# Mutating a minibinder against a DUF2262 protein

A lone phenylalanine is the only aromatic residue in a site otherwise made of acidic, small polar and aliphatic side chains. The site belongs to the target, a DUF2262 domain-containing protein from Chitinophaga lutea, and the binder is a helical miniprotein of 68 residues. Every structure here is predicted, and every outcome is inferred from those predictions, with nothing measured.

Target sequence: MQIINKQMDGQVLKGEVLLPGRAQVIQVAFEPDEEIQAPDDEFYAYLISRAAAFVASLSPEAEMAVKEQVSAEITDAAYSQDDEAPIGDAYAQLRDDLQLQQISFFPDDMVWTYSAGTIFAGNIISVQIGYDLEIIEVMVLD

Starting design: MSERAERIMEAYMRFARKVGRRVREILKAAGIPPPKIMSFEEKLEVGRENGLLREFYEEVEEIEEAAQ

Predicted complex (target, then binder):
Amino acid sequence: MQIINKQMDGQVLKGEVLLPGRAQVIQVAFEPDEEIQAPDDEFYAYLISRAAAFVASLSPEAEMAVKEQVSAEITDAAYSQDDEAPIGDAYAQLRDDLQLQQISFFPDDMVWTYSAGTIFAGNIISVQIGYDLEIIEVMVLD
Amino acid sequence: MSERAERIMEAYMRFARKVGRRVREILKAAGIPPPKIMSFEEKLEVGRENGLLREFYEEVEEIEEAAQ
């Protein structure tokens, strides 16, 4: 995994990575959890190594499955009281509007950051997700 | 967003990640699928039950003291 434009911002190592099957880079961050009070070069090397193994195994199909699940979770929460909505159409519309902007790598999980510029303009969609791609939580942030 | 507001949001995001991990751990042990969207109030209750609120409030208090 090649990380370009690497720079430290406080304790966050930032950069850019081209995921398999993409034409454009995404932003990446490597961050300590709060339990790690003095991260050293070995910590970041370990975290980069773990992220590299993850990225090497990540398929476009797996990325789409995450988008489908994120869309389903948000859409179900938004339309749970609206029996009149065309649920299937709403799922696909949000799924297609989701654009992955960043992955933040932590020792035991990740946060994937999406934009949805048509449906949730001005919001950030934050997905806490395990390295096994199990979604832990989805948040829509202002 | 002000610098103070950004730092408080960062502290909240750290708290939210800890809550998410704890909820996943508890519910997986019980064989129950975890909820994927939790309200602010639900997170505070889990945080209280699991001893996570003190760290969050201490971070917020430090941010507010630094802003003076």

Each trial mutates the template, meaning the best binder design so far, and is compared with it. The first template is the starting design, which has no reliable placement on the target.

## Trial 1: K36E

What happens when K36, a binder loop residue with no established contacts, has its charge reversed?

The variant scores below the template and remains unplaced. An added carboxylate may be unwelcome near so acidic a surface.

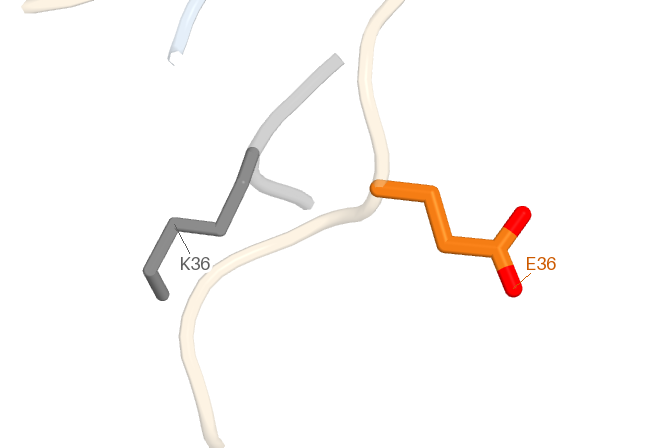
K36E, with the old binder overlaid on the new pose, the old side chain gray and the new one orange; target residues, blue in close-ups, are too distant to appear. In every panel, a dashed line is a polar contact in that particular model; some don't hold up in repeat predictions, and the text doesn't count them.

## Trial 2: R21V

Can valine replace R21, which has no known partner, in the binder's first helix?

The mutation is predicted to be damaging, and no dependable pose emerges. Lost positive charge or valine's weak helix preference could be responsible.

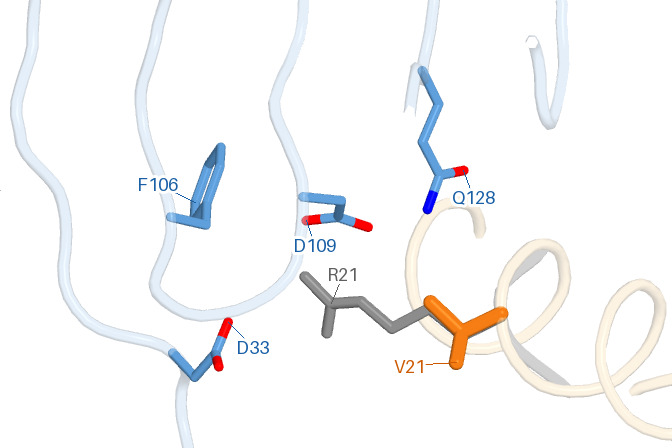
R21V beside target D33, F106, D109 and Q128.

## Trial 3: R17I and E55M

What if R17 in the first helix and E55 in the third, neither with defined contacts, become isoleucine and methionine?

The pair is predicted to be tolerated, leaving the template unchanged. With placement still uncertain, this says little about either position.

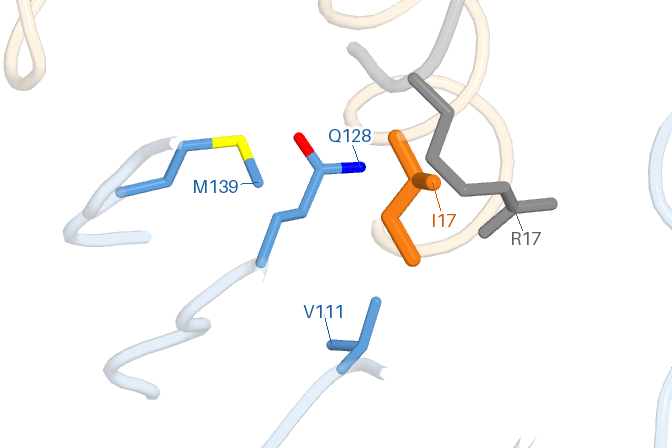
R17I near target V111, Q128 and M139, with the old binder overlaid on the new pose.

## Trial 4: K36M, E55R and E59P

How does the unplaced binder respond to K36M in the loop plus E55R and E59P in the third helix?

It becomes a poorer predicted binder, again without a trustworthy pose. Proline may disrupt the helix, though the three effects cannot be separated.

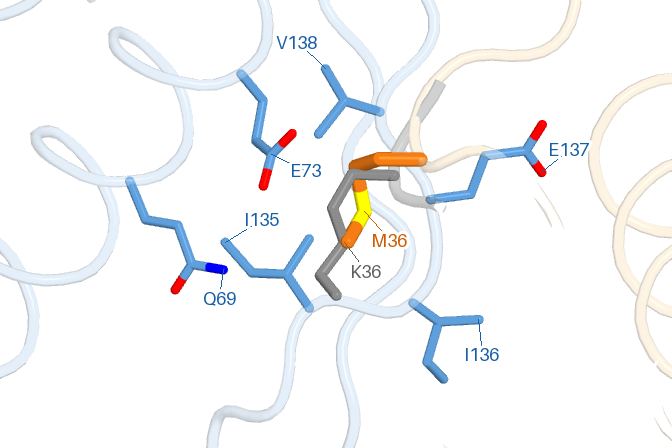
K36M among target Q69, E73 and I135 through V138.

## Trial 5: G20D and I37L

What comes of G20D in the first helix and I37L in the loop, where no contacts are established?

Together they score below the template. No settled pose explains this, but extra negative charge is a plausible cost.

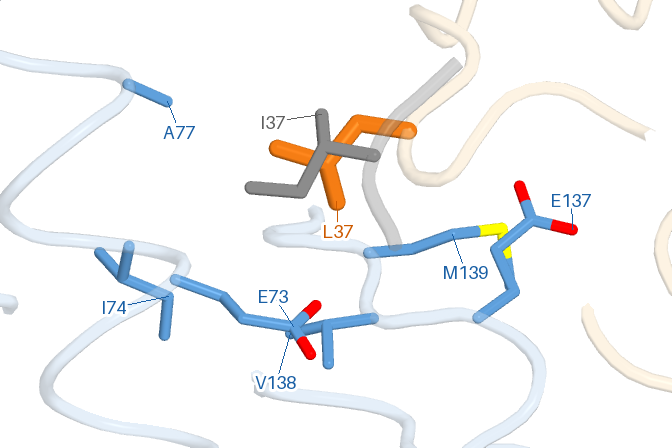
I37L near target E73, A77, V138 and M139.

## Trial 6: K18F and K36F

Does it matter if K18 in the first helix and K36 in the loop, both without assigned partners, become phenylalanines?

The variant scores about level with the template and is not kept. The rings bring no definite docking.

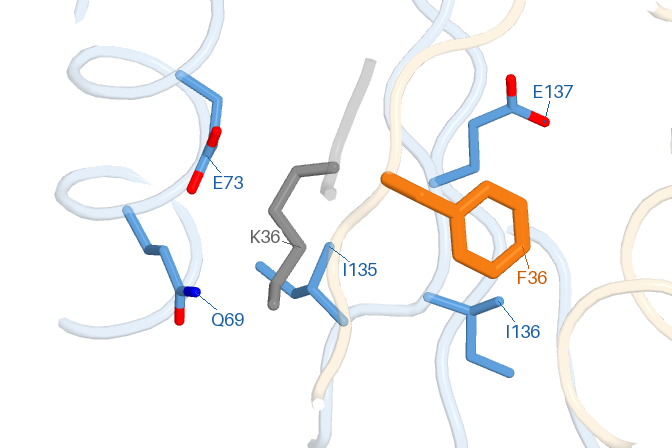
K36F beside target Q69, E73 and I135 through E137.

## Trial 7: A16T

What does threonine do in place of A16, a first-helix residue with no defined contacts?

It is predicted to be tolerated. T16 hydrogen-bonds to target E137 and rests against target M139, yet these contacts bring no clear gain, and alanine stays.

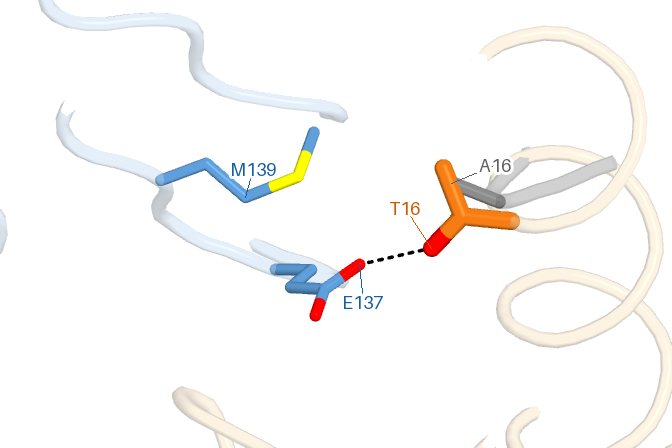
A16T with target E137 and M139.

## Trial 8: R24H

How does histidine compare with R24, which also lacks a known partner in the first helix?

The variant scores far above the template and replaces it. In a now well-defined pose, H24 hydrogen-bonds to target E134 and lies against target E134 and I136. A compact polar ring probably suits this junction of acid and hydrocarbon better than a long, flexible arginine.

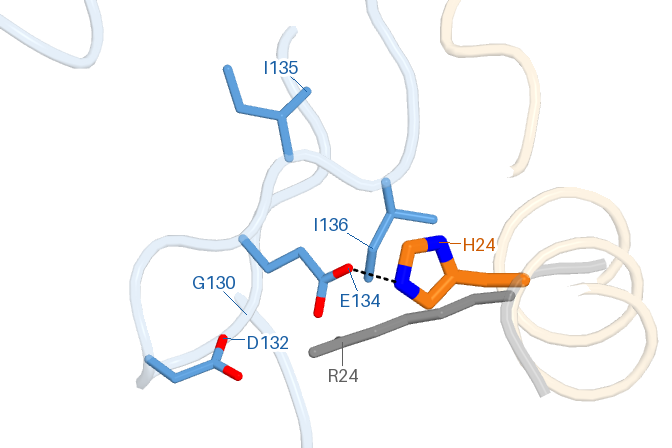
R24H near target D132, E134, I135 and I136.

## Trial 9: G20A and M38L

Binder G20 grazes target Q128, I136 and E137, while M38 in the loop brushes target E137. What follows from G20A with M38L?

The pair is predicted to be advantageous and is carried forward. A20 presses against target E137, which L38 still only brushes. Binder R21 loses a salt bridge to target D33, and binder I37 and K43 lose packing with target V138 and M139, respectively. Alanine may fill a small gap and steady the helix, but neither mutation is tested alone.

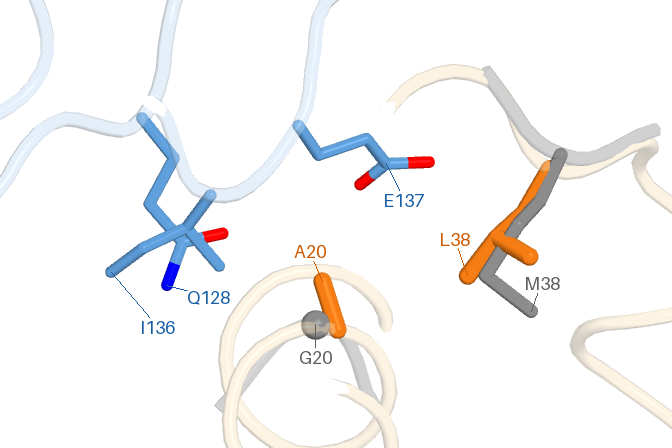
G20A and M38L with target Q128, I136 and E137.

## Trial 10: P35K, L38S and K43R

Loop residues P35 and L38 skim target I136 and E137, respectively, and K43 in the second helix forms a salt bridge with target E137. What do P35K, L38S and K43R do?

They make a far poorer predicted binder. The light contacts persist, and R43 keeps the bridge while reaching target M139. Binder I37 loses its packing against target E73, while binder E59 no longer crowds the like-charged target E34. These shifts hardly explain the drop; losing proline and leucine may loosen the loop.

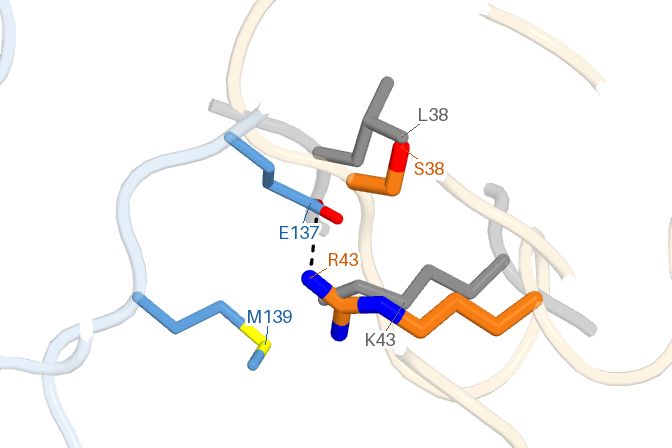
K43R and L38S beside target E137 and M139.

## Trial 11: K28D

In the first helix, K28 lies against target E134 and forms a salt bridge with it. What if it becomes aspartate?

This is predicted to be severely damaging. D28 holds no lasting contact, binder H24 loses its hydrogen bond and packing with target E134, and binder M13 leaves target M139. Binder I37 and K43 regain packing with target V138 and M139 without compensating. Replacing attraction with repulsion likely unsettles the whole arrangement around target E134.

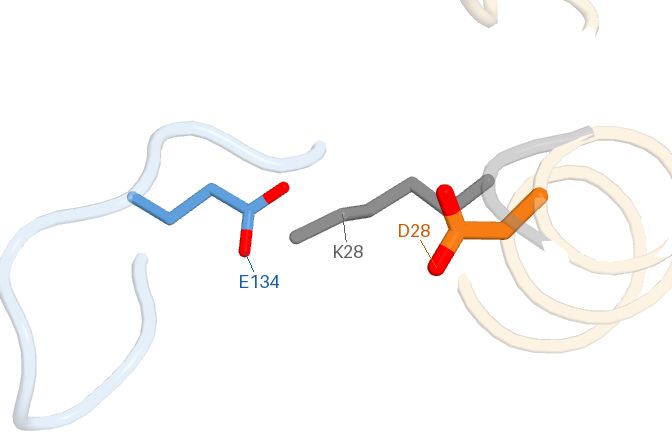
K28D with target E134.

## Trial 12: I26E, L27H and E62R

I26 and L27 in the first helix and E62 in the third make no consistent target contact. How does the design fare with I26E, L27H and E62R?

It is a better predicted binder and becomes the template. The new residues also stay off the target, so contacts do not explain the gain.

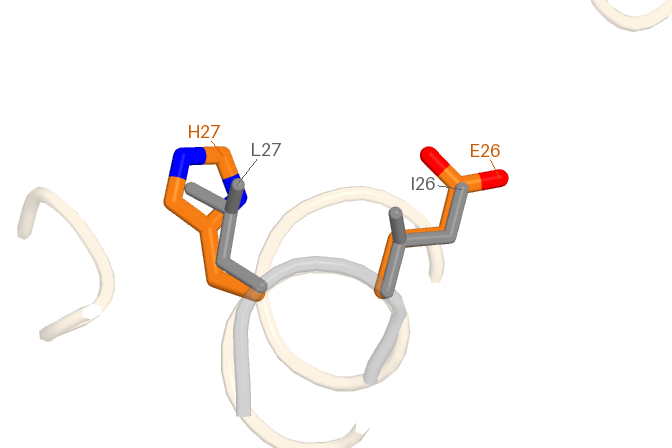
I26E and L27H, with no target residue near enough to show.

## Trial 13: A16L, H24A and K43Y

Binder A16 grazes target Q128 and E137, H24 engages target E134 and I136, and K43 pairs with target E137. What is the effect of A16L, H24A and K43Y?

The design scores far below the template and loses its defined pose. Removing the histidine's hydrogen bond and the lysine's salt bridge could both contribute, as could crowding by leucine.

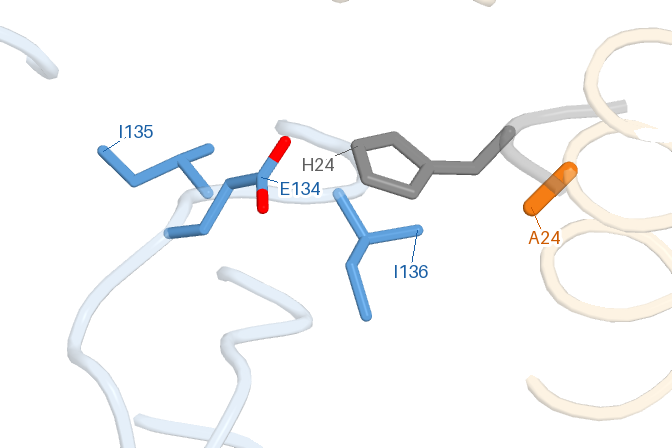
H24A beside target E134, I135 and I136.

## Trial 14: R14E, A20L and E55Q

R14 in the first helix forms a salt bridge with target E34, binder A20 sits against target E137, and binder E55 lies near the like-charged target E34. Where do R14E, A20L and E55Q lead?

A much poorer predicted binder results, with no reliable placement. Binder E14 may repel target E34, and leucine may overfill alanine's space, outweighing any relief from neutralizing binder E55.

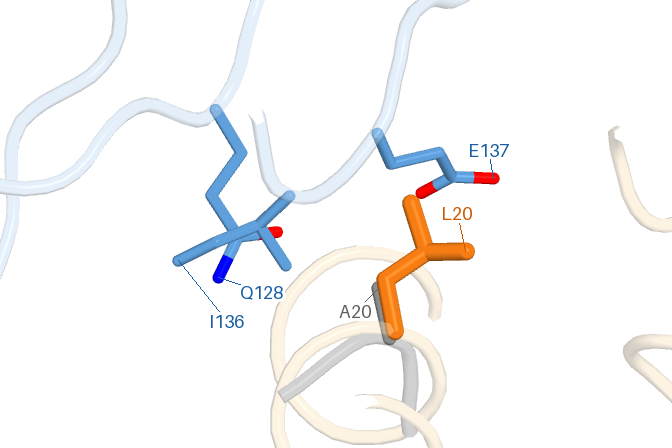
A20L near target Q128, I136 and E137, with the variant overlaid on the earlier pose.

## Trial 15: R22A

What happens when R22, a first-helix residue without lasting target contacts, shrinks to alanine?

The mutation is predicted to be tolerated, though it is not adopted. A22 is equally uninvolved, suggesting that the interface does not need this arginine.

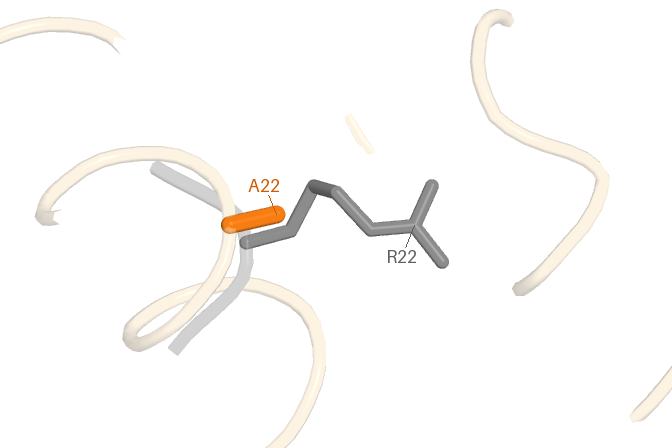
R22A, with no target residue within drawing distance.

## Trial 16: K18E, H24L and L38I

Binder K18 forms a salt bridge with target E34, H24 meets target E134 and I136, and L38 now rests on target E137. How do K18E, H24L and L38I perform?

The combination is predicted to be highly damaging, and the pose becomes uncertain. Glutamate would face another acid, and leucine cannot supply histidine's hydrogen bond, but no mutation can be singled out.

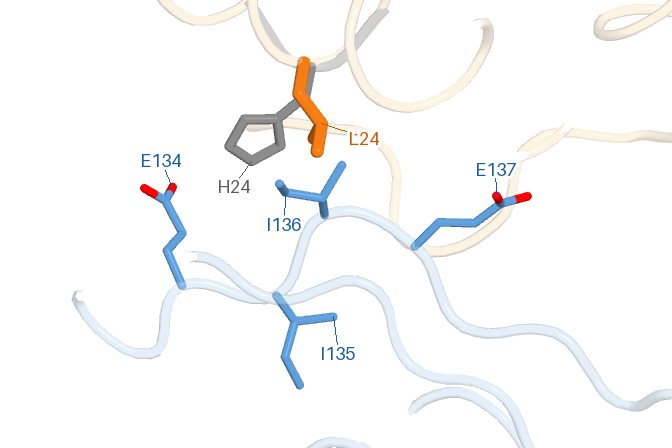
H24L near target E134 through E137, with the variant overlaid on the earlier pose.

## Trial 17: R17Y and K28R

Binder R17 forms salt bridges with target D33 and D109, lies across target F106, V111 and Q128, and makes a backbone hydrogen bond to that glutamine. Binder K28 pairs with target E134. What do R17Y and K28R bring?

The variant scores far below the template. The binder adopts a different pose, in which neither new residue holds a steady contact. Since K28R preserves charge, losing R17 is the likelier cause, although the trial does not isolate it. The earlier tolerance of R17I with E55M involves a template with no defined interface to lose.

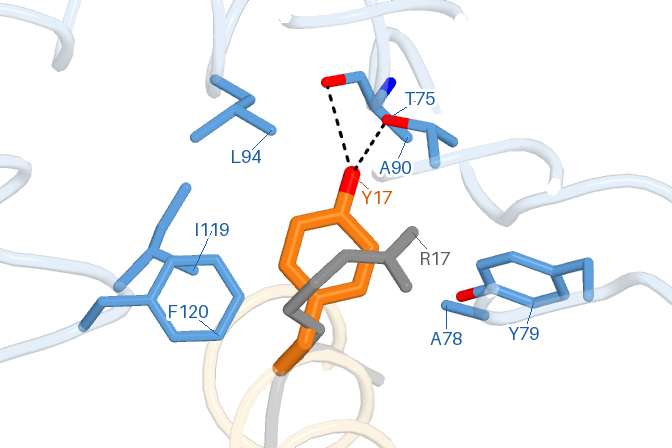
R17Y near target Y79, L94, I119 and F120, with the old binder overlaid on the new pose.

## Trial 18: R4A and Y12V

In the first helix, R4 has no regular partner and Y12 just reaches target M139. What changes with R4A and Y12V?

The design scores about the same, so the template stays. Neither new residue engages the target, and binder M13 loses its packing with target M139 and L141. Binder R62 gains a salt bridge with target E35, perhaps compensating, while binder E59 shifts its like-charge encounter from target E34 to E35.

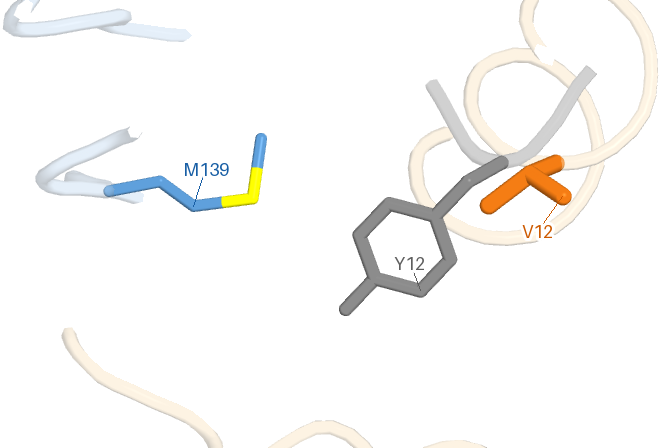
Y12V with target M139.

## The resulting design

The overall best is the design from trial 12, carrying G20A, R24H, I26E, L27H, M38L and E62R. It scores far above the start and has a confidently predicted interface.

Its sequence: MSERAERIMEAYMRFARKVARRVHEEHKAAGIPPPKILSFEEKLEVGRENGLLREFYEEVERIEEAAQ

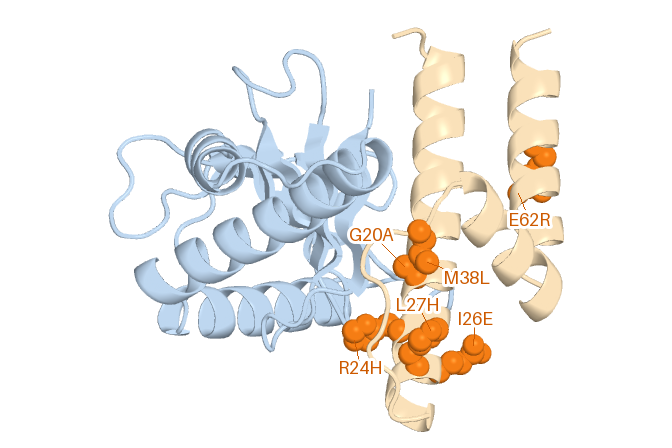
The whole complex, with the target pale blue, the binder pale orange and side chains that differ from the start as orange spheres.

## What does this target want from a binder?

The predictions favor a helix that presents positive side chains to the target's acidic loops. Binder R14 and K18 pair with target E34, R21 with target D109, and K28 with target E134. Binder R17 bridges target D33 and D109 while lying against target F106.

Histidine is favored at binder position 24, where it meets target E134 and I136 and gives the only large gain from a single mutation. A small alanine appears to suit position 20, though that evidence comes from combined mutations.

The binder's loop runs along a target strand. Binder K36 rests on target E73 and I135 and hydrogen-bonds to the backbone of target I135 and V138. Aliphatic binder residues I37 and L38 cover target V138 and E137, and binder K43 adds a salt bridge to that glutamate. Binder M13 supplies hydrophobic packing with target M139 and L141, but one variant loses this at no clear cost.

The predictions disfavor acidic replacements at binder positions 28 and 36 and, less certainly, at 14, 18 and 20. Once the interface is defined, they also disfavor every tested combination that removes binder R17 or H24.